# Editing an antibody Fv against a DUF2249 domain

An arginine at the junction of a loop and a helix stood out in this site, surrounded by acidic antibody side chains. It belonged to the target, a DUF2249 domain-containing protein from unclassified Gammaproteobacteria.

Target sequence: MRAKEITLDACDLEPPEPYELATAALKNLQPGEYVRLLIPRQPRILYPWLAEHSFMATTRRINDELFEIFIWAGHDTDTGSEINHMLK

Starting Fv: VH: DVQLQESGPGLVKPSQSLSLTCSVTGYSITSGYAWSWIRQFPGNKLEWMGYISYRGRTYFNPSLKSRFSITRDTSKNQFFLKLNSVTTEDTATYYCTRFDNTDDLFDFWGQGTSVTVSS VL: DIQLTQTTSSLSASLGDRVTISCRASQDIGRFLNWYQQKPDGTVKLLIYYSKQLESGVPSRFTASGSGRDYSLAISNLEQEDIATYFCQQGYRSVRTFGGGTKLEIK

Predicted structure:
Amino acid sequence: MRAKEITLDACDLEPPEPYELATAALKNLQPGEYVRLLIPRQPRILYPWLAEHSFMATTRRINDELFEIFIWAGHDTDTGSEINHMLK
Amino acid sequence: DVQLQESGPGLVKPSQSLSLTCSVTGYSITSGYAWSWIRQFPGNKLEWMGYISYRGRTYFNPSLKSRFSITRDTSKNQFFLKLNSVTTEDTATYYCTRFDNTDDLFDFWGQGTSVTVSS
Amino acid sequence: DIQLTQTTSSLSASLGDRVTISCRASQDIGRFLNWYQQKPDGTVKLLIYYSKQLESGVPSRFTASGSGRDYSLAISNLEQEDIATYFCQQGYRSVRTFGGGTKLEIK
Repeated sequence: MRAKEITLDACDLEPPEPYELATAALKNLQPGEYVRLLIPRQPRILYPWLAEHSFMATTRRINDELFEIFIWAGHDTDTGSEINHMLK
Repeated sequence: DVQLQESGPGLVKPSQSLSLTCSVTGYSITSGYAWSWIRQFPGNKLEWMGYISYRGRTYFNPSLKSRFSITRDTSKNQFFLKLNSVTTEDTATYYCTRFDNTDDLFDFWGQGTSVTVSS
Repeated sequence: DIQLTQTTSSLSASLGDRVTISCRASQDIGRFLNWYQQKPDGTVKLLIYYSKQLESGVPSRFTASGSGRDYSLAISNLEQEDIATYFCQQGYRSVRTFGGGTKLEIK
């Protein structure tokens, strides 16, 4: 992949830290970058925030205790295409 | 469907221990979330007491001092509250809840069980 | 601890009315505020999370808004089943706290 991953591990964080970590990284997201968020559950609050700020996301369940959420800017279609291809 | 149901005595004498059970159906208490106790005093005040996570870690409301414990029996899909040396100030309706520790909310509640501490 | 104040403890309205319930936090909580409905029989359910997001199965006549310290829940076209006590809860810091509740009655 040409896109650069920003990995965020939120598995041992307490609320609201996972949300604050993710949103801070996304506010500074550069063209060609995406966030890979590791989290023990699918977040209810983050998904509405993503929609409100024009981010796209694809979630992959790794196991019962771990999810990966891939997040990119909605207008960055090249990065989105690379992520979607990688997850095939 | 996730359901939580409290059980235990409705009347407890001062200085004794209060023991409550929450029975969970429709979701394994080891699969995710945290499993919490909330009590409601006469006059409607709600107080979060603490939770036991799906991994078995416990977290308590720091303002409540360690007069109680939260434990679980994963083979029965149950978790428990034990409150020692009760006083009349512990009279309340006790709820067990599923706590979403990612988003800090209580999405499923039991029906509540009324506990009176009286001589 | 973050204190949540619901200054109106009881509120009377007629069927079909629109009512608004307020919740004020002692500090900015960044929209990390949830609303719960407690029916007269004691049953409790989540209505709203993150200031304005409806929980699944909640009727669209429930709306909510707010940011910073000030939050509100509105119920349009009030129905008999909406008779309940409404609580706000903050999810901003590790000590979870609730408002004192607002009891909604039909006059």

All structures were predicted, and each outcome came from comparing computed interfaces, with nothing measured. HC and LC mark the binder's heavy and light chains, numbered sequentially along each, and residues without either label are the target's. The template is the best design so far.

The arginine, R44, initially formed salt bridges with HC D100, HC D107 and LC E55. CDR-H2 faced acidic D12, E14 and E65, while the LC covered helical residues Y19, I45, P48 and E52.

## Trial 1: HC R55K

HC R55K left the modelled interaction about the same, and the template stayed. In CDR-H2, the arginine had formed salt bridges with D12 and E65, whereas lysine reached only D12. The link to E65 was apparently dispensable.

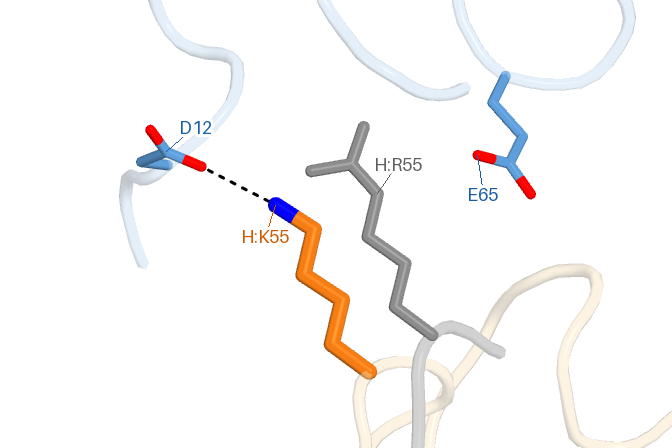
HC R55K near D12 and E65, with the old side chain in gray, the new one in orange and target residues in blue. Only one of the repeated predictions is pictured each time, with dashes for its possible hydrogen bonds; some don't hold up in repeat predictions, and the text doesn't count them.

## Trial 2: HC Y33F

With HC Y33F, the modelled interaction was essentially unchanged, so tyrosine remained. Both rings lay against R41 from CDR-H1, suggesting that the hydroxyl added little.

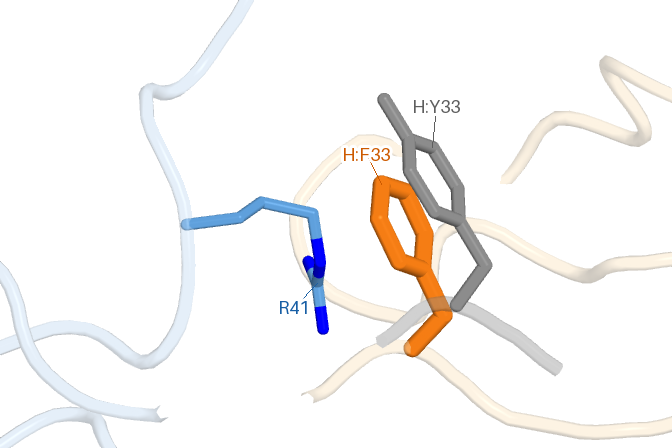
HC Y33F beside R41.

## Trial 3: LC R31K + LC K52S

LC R31K + LC K52S weakened the modelled interaction and was discarded. Both original residues, in CDR-L1 and CDR-L2, had formed salt bridges with E52. Shortening one cation and removing the other may have loosened that hold, but the variant could not be placed reliably, leaving its contacts unknown.

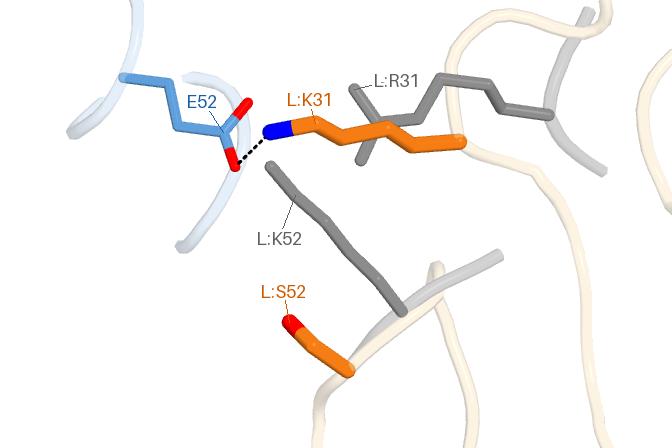
LC R31K + LC K52S near E52.

## Trial 4: HC Y51F + HC D107N

The modelled interaction got weaker with HC Y51F + HC D107N, and neither was kept. The pair removed a CDR-H2 hydroxyl that had hydrogen-bonded to E14 and a CDR-H3 charge that had paired with R44. Either loss could have mattered, and the predicted arrangement was too uncertain to show what replaced them.

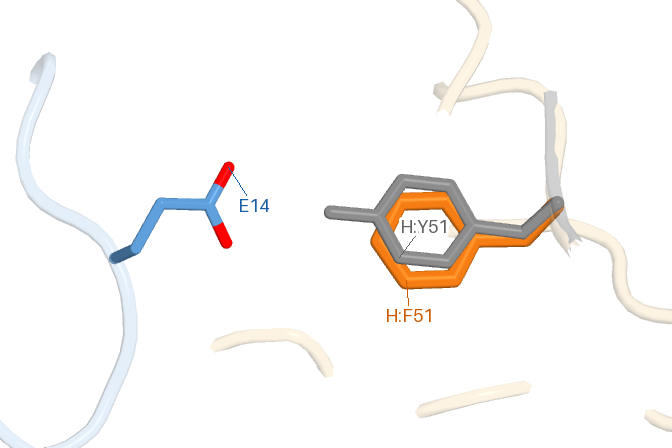
HC Y51F near E14, with the variant laid onto the earlier design's pose.

## Trial 5: HC Y54W

HC Y54W made no real difference to the modelled interaction and was set aside. Tyrosine had rested on E65, and the larger indole also reached P40. This CDR-H2 position seemed to have room for a bigger ring without rewarding it.

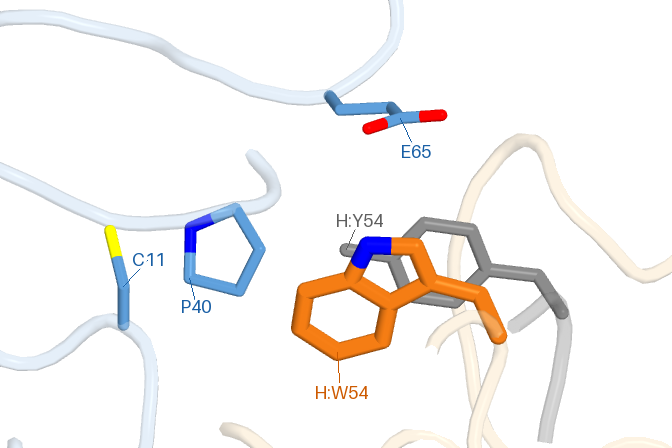
HC Y54W with C11, P40 and E65.

## Trial 6: HC N101T + HC T102V

HC N101T + HC T102V strengthened the modelled interaction and became the template. In CDR-H3, HC N101 had only grazed P15, while threonine brushed L13, E14, P15, P18 and P40. HC T102 had packed against I39 and P43, and valine lay against P40 and P43. Less polar side chains plausibly suited these prolines, though the edits were not separated.

Elsewhere, HC Y54 gained a hydrogen bond to the C11 backbone and HC Y59 met E14, while HC Y51 lost its hydrogen bond to E14.

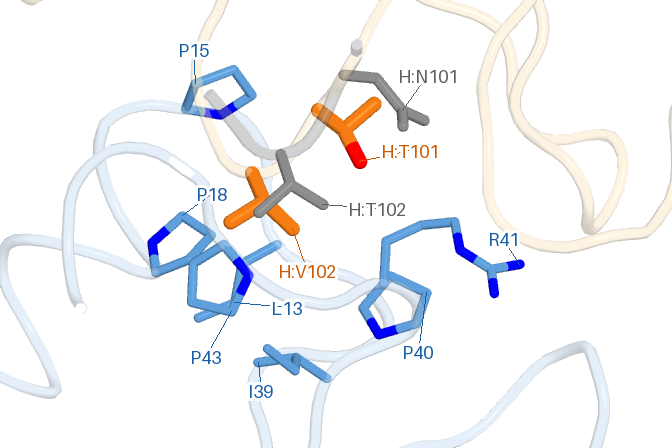
HC N101T + HC T102V among L13, P15, P18, I39, P40, R41 and P43.

## Trial 7: HC V102I

After HC V102I, the modelled interaction held steady, and valine stayed. Isoleucine extended the packing from P40 and P43 to P18, I39 and R41, and HC D107 settled against R44. However, LC R93 lost its contact with P16 and its salt bridge to E20, perhaps offsetting the gains.

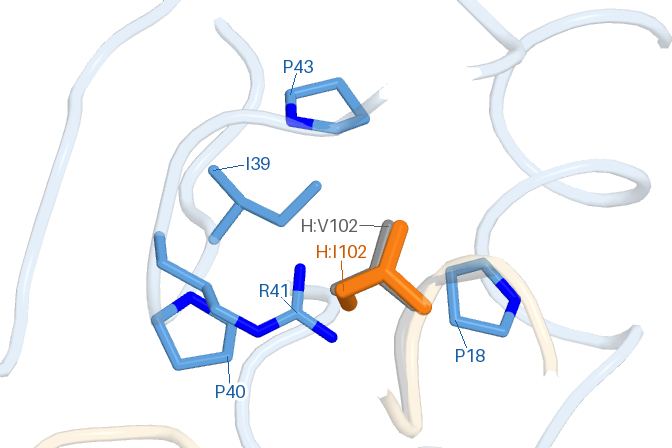
HC V102I among P18, I39, P40, R41 and P43.

## Trial 8: HC D103S

HC D103S gave a weaker modelled interaction and was dropped. The aspartate had packed against P43, R44 and I45 and hydrogen-bonded to the backbone of R44 and I45. Serine lost the P43 contact and the I45 hydrogen bond. A carboxylate suits the exposed backbone amides at the start of a helix, and a short hydroxyl probably could not substitute fully.

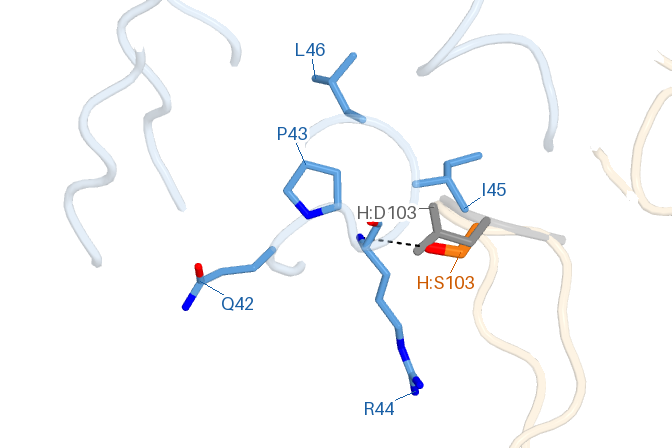
HC D103S beside Q42, P43, R44, I45 and L46.

## Trial 9: HC S31G + HC D104N

The modelled interaction became much stronger with HC S31G + HC D104N, and both were carried forward. Locally, little changed. In CDR-H1, serine had skimmed D64 and E65, and glycine skimmed only E65. In CDR-H3, asparagine lay on P15 just as aspartate had.

HC S53 gained a hydrogen bond to D12, HC T101 packed against P15, and LC S94 met E14. Lost were the HC R55 salt bridge to D12, the LC Y50 hydrogen bond to Y19 and the LC R93 contact with P16. Removing a negative charge near an acidic loop may have helped, as may glycine's flexibility, but the contacts did not readily explain so large a gain.

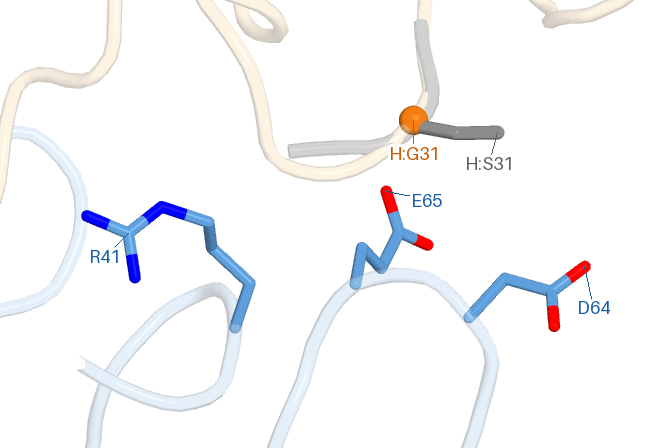
HC S31G near R41, D64 and E65.

## Trial 10: HC Y54D + LC Y49H

HC Y54D + LC Y49H made the modelled interaction much weaker, leaving the template in place. HC Y54 had covered D12, P40 and E65. Aspartate gave up that packing and put a negative charge near D12, which also lost its hydrogen bond from HC S53. At framework position LC 49, histidine lay against R44 as tyrosine had.

New contacts from HC G32 to R41, HC V102 to I39 and HC D103 to R44 did not compensate. The aspartate looked the likelier cause, although it was not tested alone.

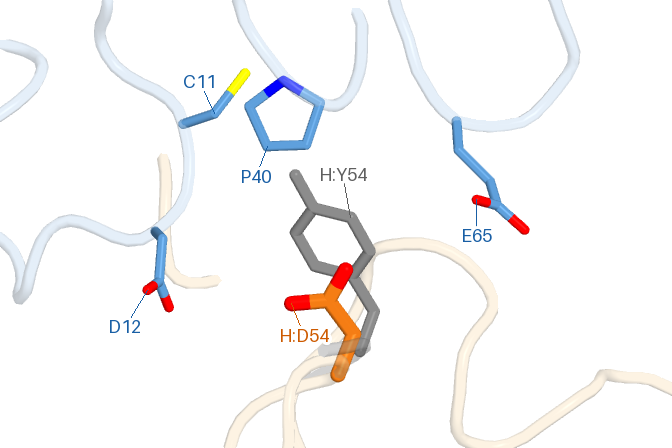
HC Y54D with C11, D12, P40 and E65.

## Trial 11: HC D100S

HC D100S made the modelled interaction stronger and joined the template. The aspartate had packed against R41 and formed salt bridges with R41 and R44, whereas serine made only glancing contact with R44. Meanwhile, HC D103 gained a salt bridge to R44. CDR-H3 may have carried more acid than it needed, since a partly buried carboxylate pays for shedding water even when it finds a partner.

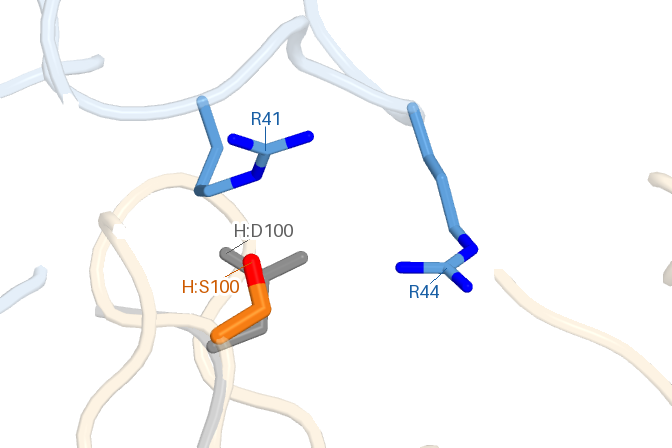
HC D100S near R41 and R44.

## Trial 12: HC Y33P

A weaker modelled interaction followed HC Y33P, so tyrosine was retained. Proline still touched R41, as HC S100 and HC V102 now did, but R41 lost its hydrogen bond from HC Y27 and lay near the like-charged HC R98. R44 lost its HC D103 salt bridge and HC L105 packing. Since phenylalanine had been tolerated, an aromatic face may help position R41, although proline could also have distorted the backbone.

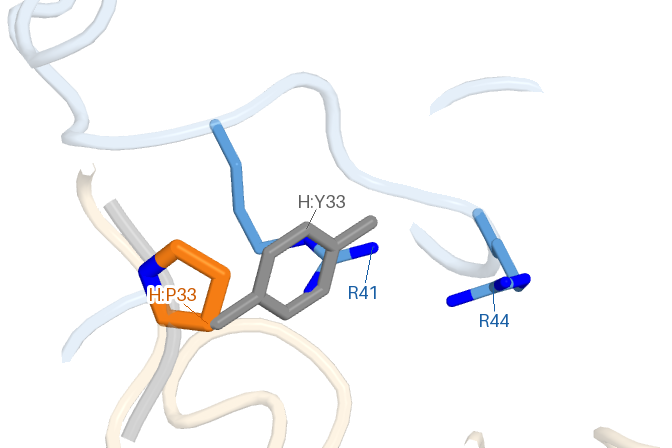
HC Y33P near R41 and R44.

## Trial 13: LC Y50N + LC Y92F

Under LC Y50N + LC Y92F, the modelled interaction scarcely moved, and the pair was not adopted. In CDR-L2, asparagine kept the tyrosine's contact with I45 but not P48. In CDR-L3, either ring only brushed P16. HC Y59 gained a hydrogen bond to the D12 backbone and LC R93 paired with E20, possibly balancing the contacts that HC D103, HC L105 and HC D107 lost with R44.

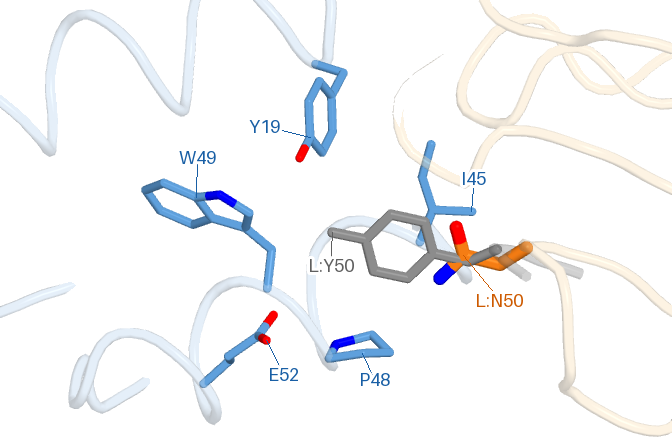
LC Y50N with Y19, I45, P48, W49 and E52.

## Trial 14: HC Y59H + LC Y49E

HC Y59H + LC Y49E neither strengthened nor weakened the modelled interaction appreciably, and the template stood. Histidine preserved the CDR-H2 contact with E14. Glutamate packed against R44 like the tyrosine before it, without forming a salt bridge, and LC Q53 gained a hydrogen bond to the R44 backbone. Neither tyrosine seemed essential, which supported suspecting HC Y54D in trial 10.

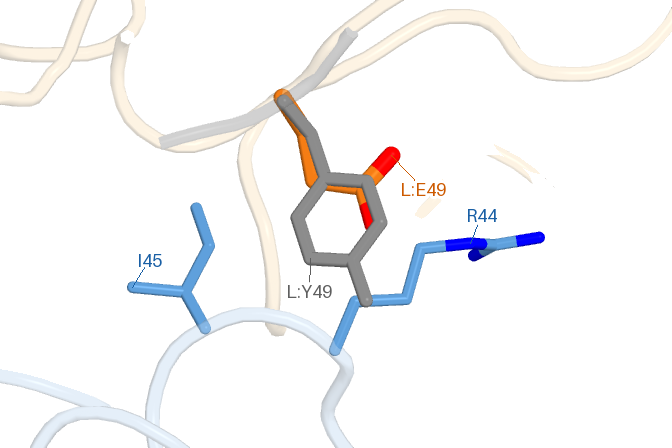
LC Y49E beside R44 and I45.

## Trial 15: HC D107E

With HC D107E, the modelled interaction weakened, so aspartate stayed. Glutamate kept both the packing and the salt bridge with R44. The arginine was no longer close to the like-charged HC R98, but it lost its salt bridge to HC D103. The longer side chain may have shifted R44 unfavorably, though that same bridge had vanished without a net penalty in trial 13.

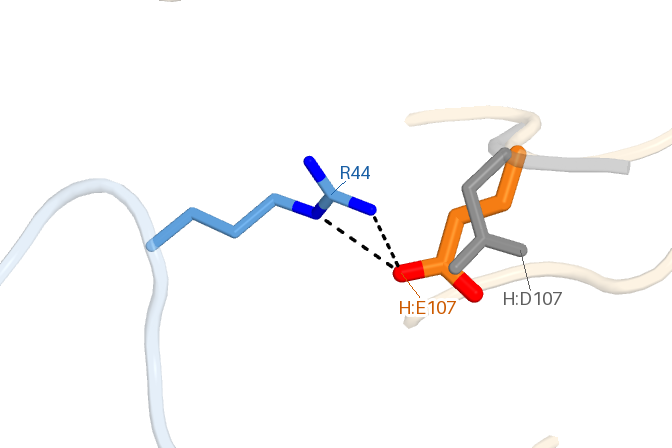
HC D107E beside R44.

## Trial 16: LC F32L

LC F32L produced a stronger modelled interaction and entered the template. From CDR-L1, leucine packed against Y19 and I45 just as phenylalanine had. HC Y51 gained contact with E14, and LC Y50 hydrogen-bonded to E52. The smaller hydrophobic side chain perhaps let neighboring loops settle more closely.

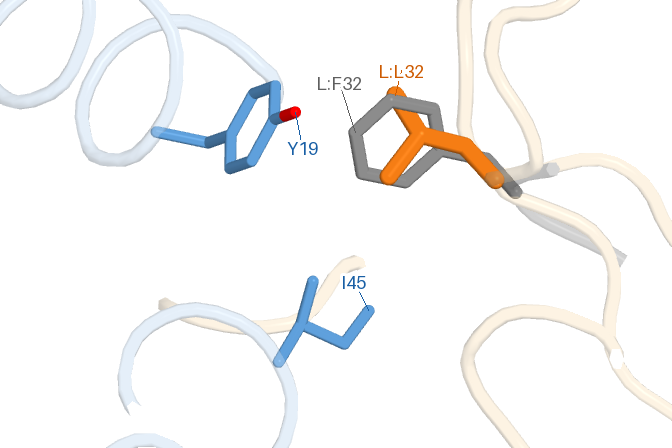
LC F32L against Y19 and I45.

## Trial 17: HC V102I + HC N104R

HC V102I + HC N104R left the modelled interaction far weaker, and both were rejected. Isoleucine added P18 to valine's contacts with I39, P40 and P43. Arginine abandoned the asparagine's place on P15, reaching P16 and forming a salt bridge with E20. Packing was also lost between HC Y51 and E14, HC F99 and P15, and LC L32 and I45.

Isoleucine alone had been neutral in an earlier template, so the bulky arginine was the likelier cause, perhaps by wedging the surfaces apart.

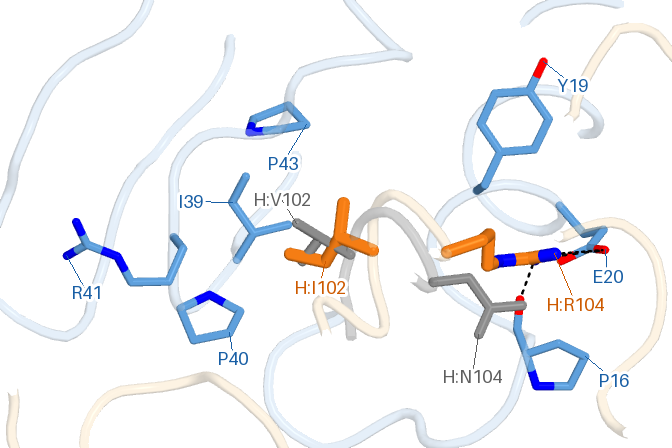
HC V102I + HC N104R among P16, Y19, E20, I39, P40, R41 and P43.

## The best design

The template from trial 16 was the best overall, with a confidently predicted interface and a much stronger modelled interaction than the start. It carried HC S31G + HC D100S + HC N101T + HC T102V + HC D104N + LC F32L.

Final Fv: VH: DVQLQESGPGLVKPSQSLSLTCSVTGYSITGGYAWSWIRQFPGNKLEWMGYISYRGRTYFNPSLKSRFSITRDTSKNQFFLKLNSVTTEDTATYYCTRFSTVDNLFDFWGQGTSVTVSS VL: DIQLTQTTSSLSASLGDRVTISCRASQDIGRLLNWYQQKPDGTVKLLIYYSKQLESGVPSRFTASGSGRDYSLAISNLEQEDIATYFCQQGYRSVRTFGGGTKLEIK

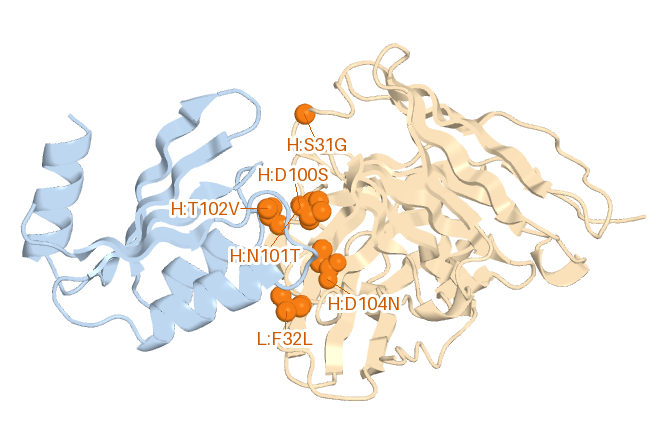
The whole final complex, with the target in pale blue, the binder in pale orange and side chains that differ from the start as orange spheres.

## What this target wants

Around R44, the predictions favored precisely placed acids: aspartate at HC 103 to engage the backbone of R44 and I45, aspartate rather than glutamate at HC 107, and serine rather than another acid at HC 100. LC E55 also paired with R44 but was never varied.

Against P15 and the I39 to P43 stretch, they favored compact, uncharged residues, namely HC T101, HC V102 and HC N104. These and HC G31 all arrived in pairs, so their individual contributions remained uncertain. Aromatic rings suited HC 33 against R41 and HC 54 near P40. On the helical side, leucine suited LC 32 against Y19 and I45, and the original basic pair, LC R31 and LC K52, was preferred near E52.

The predictions argued against proline at HC 33 and serine at HC 103 and, less directly, against an acid at HC 54 or a long cation at HC 104. Extra packing or a new salt bridge did not by itself ensure a stronger modelled interaction.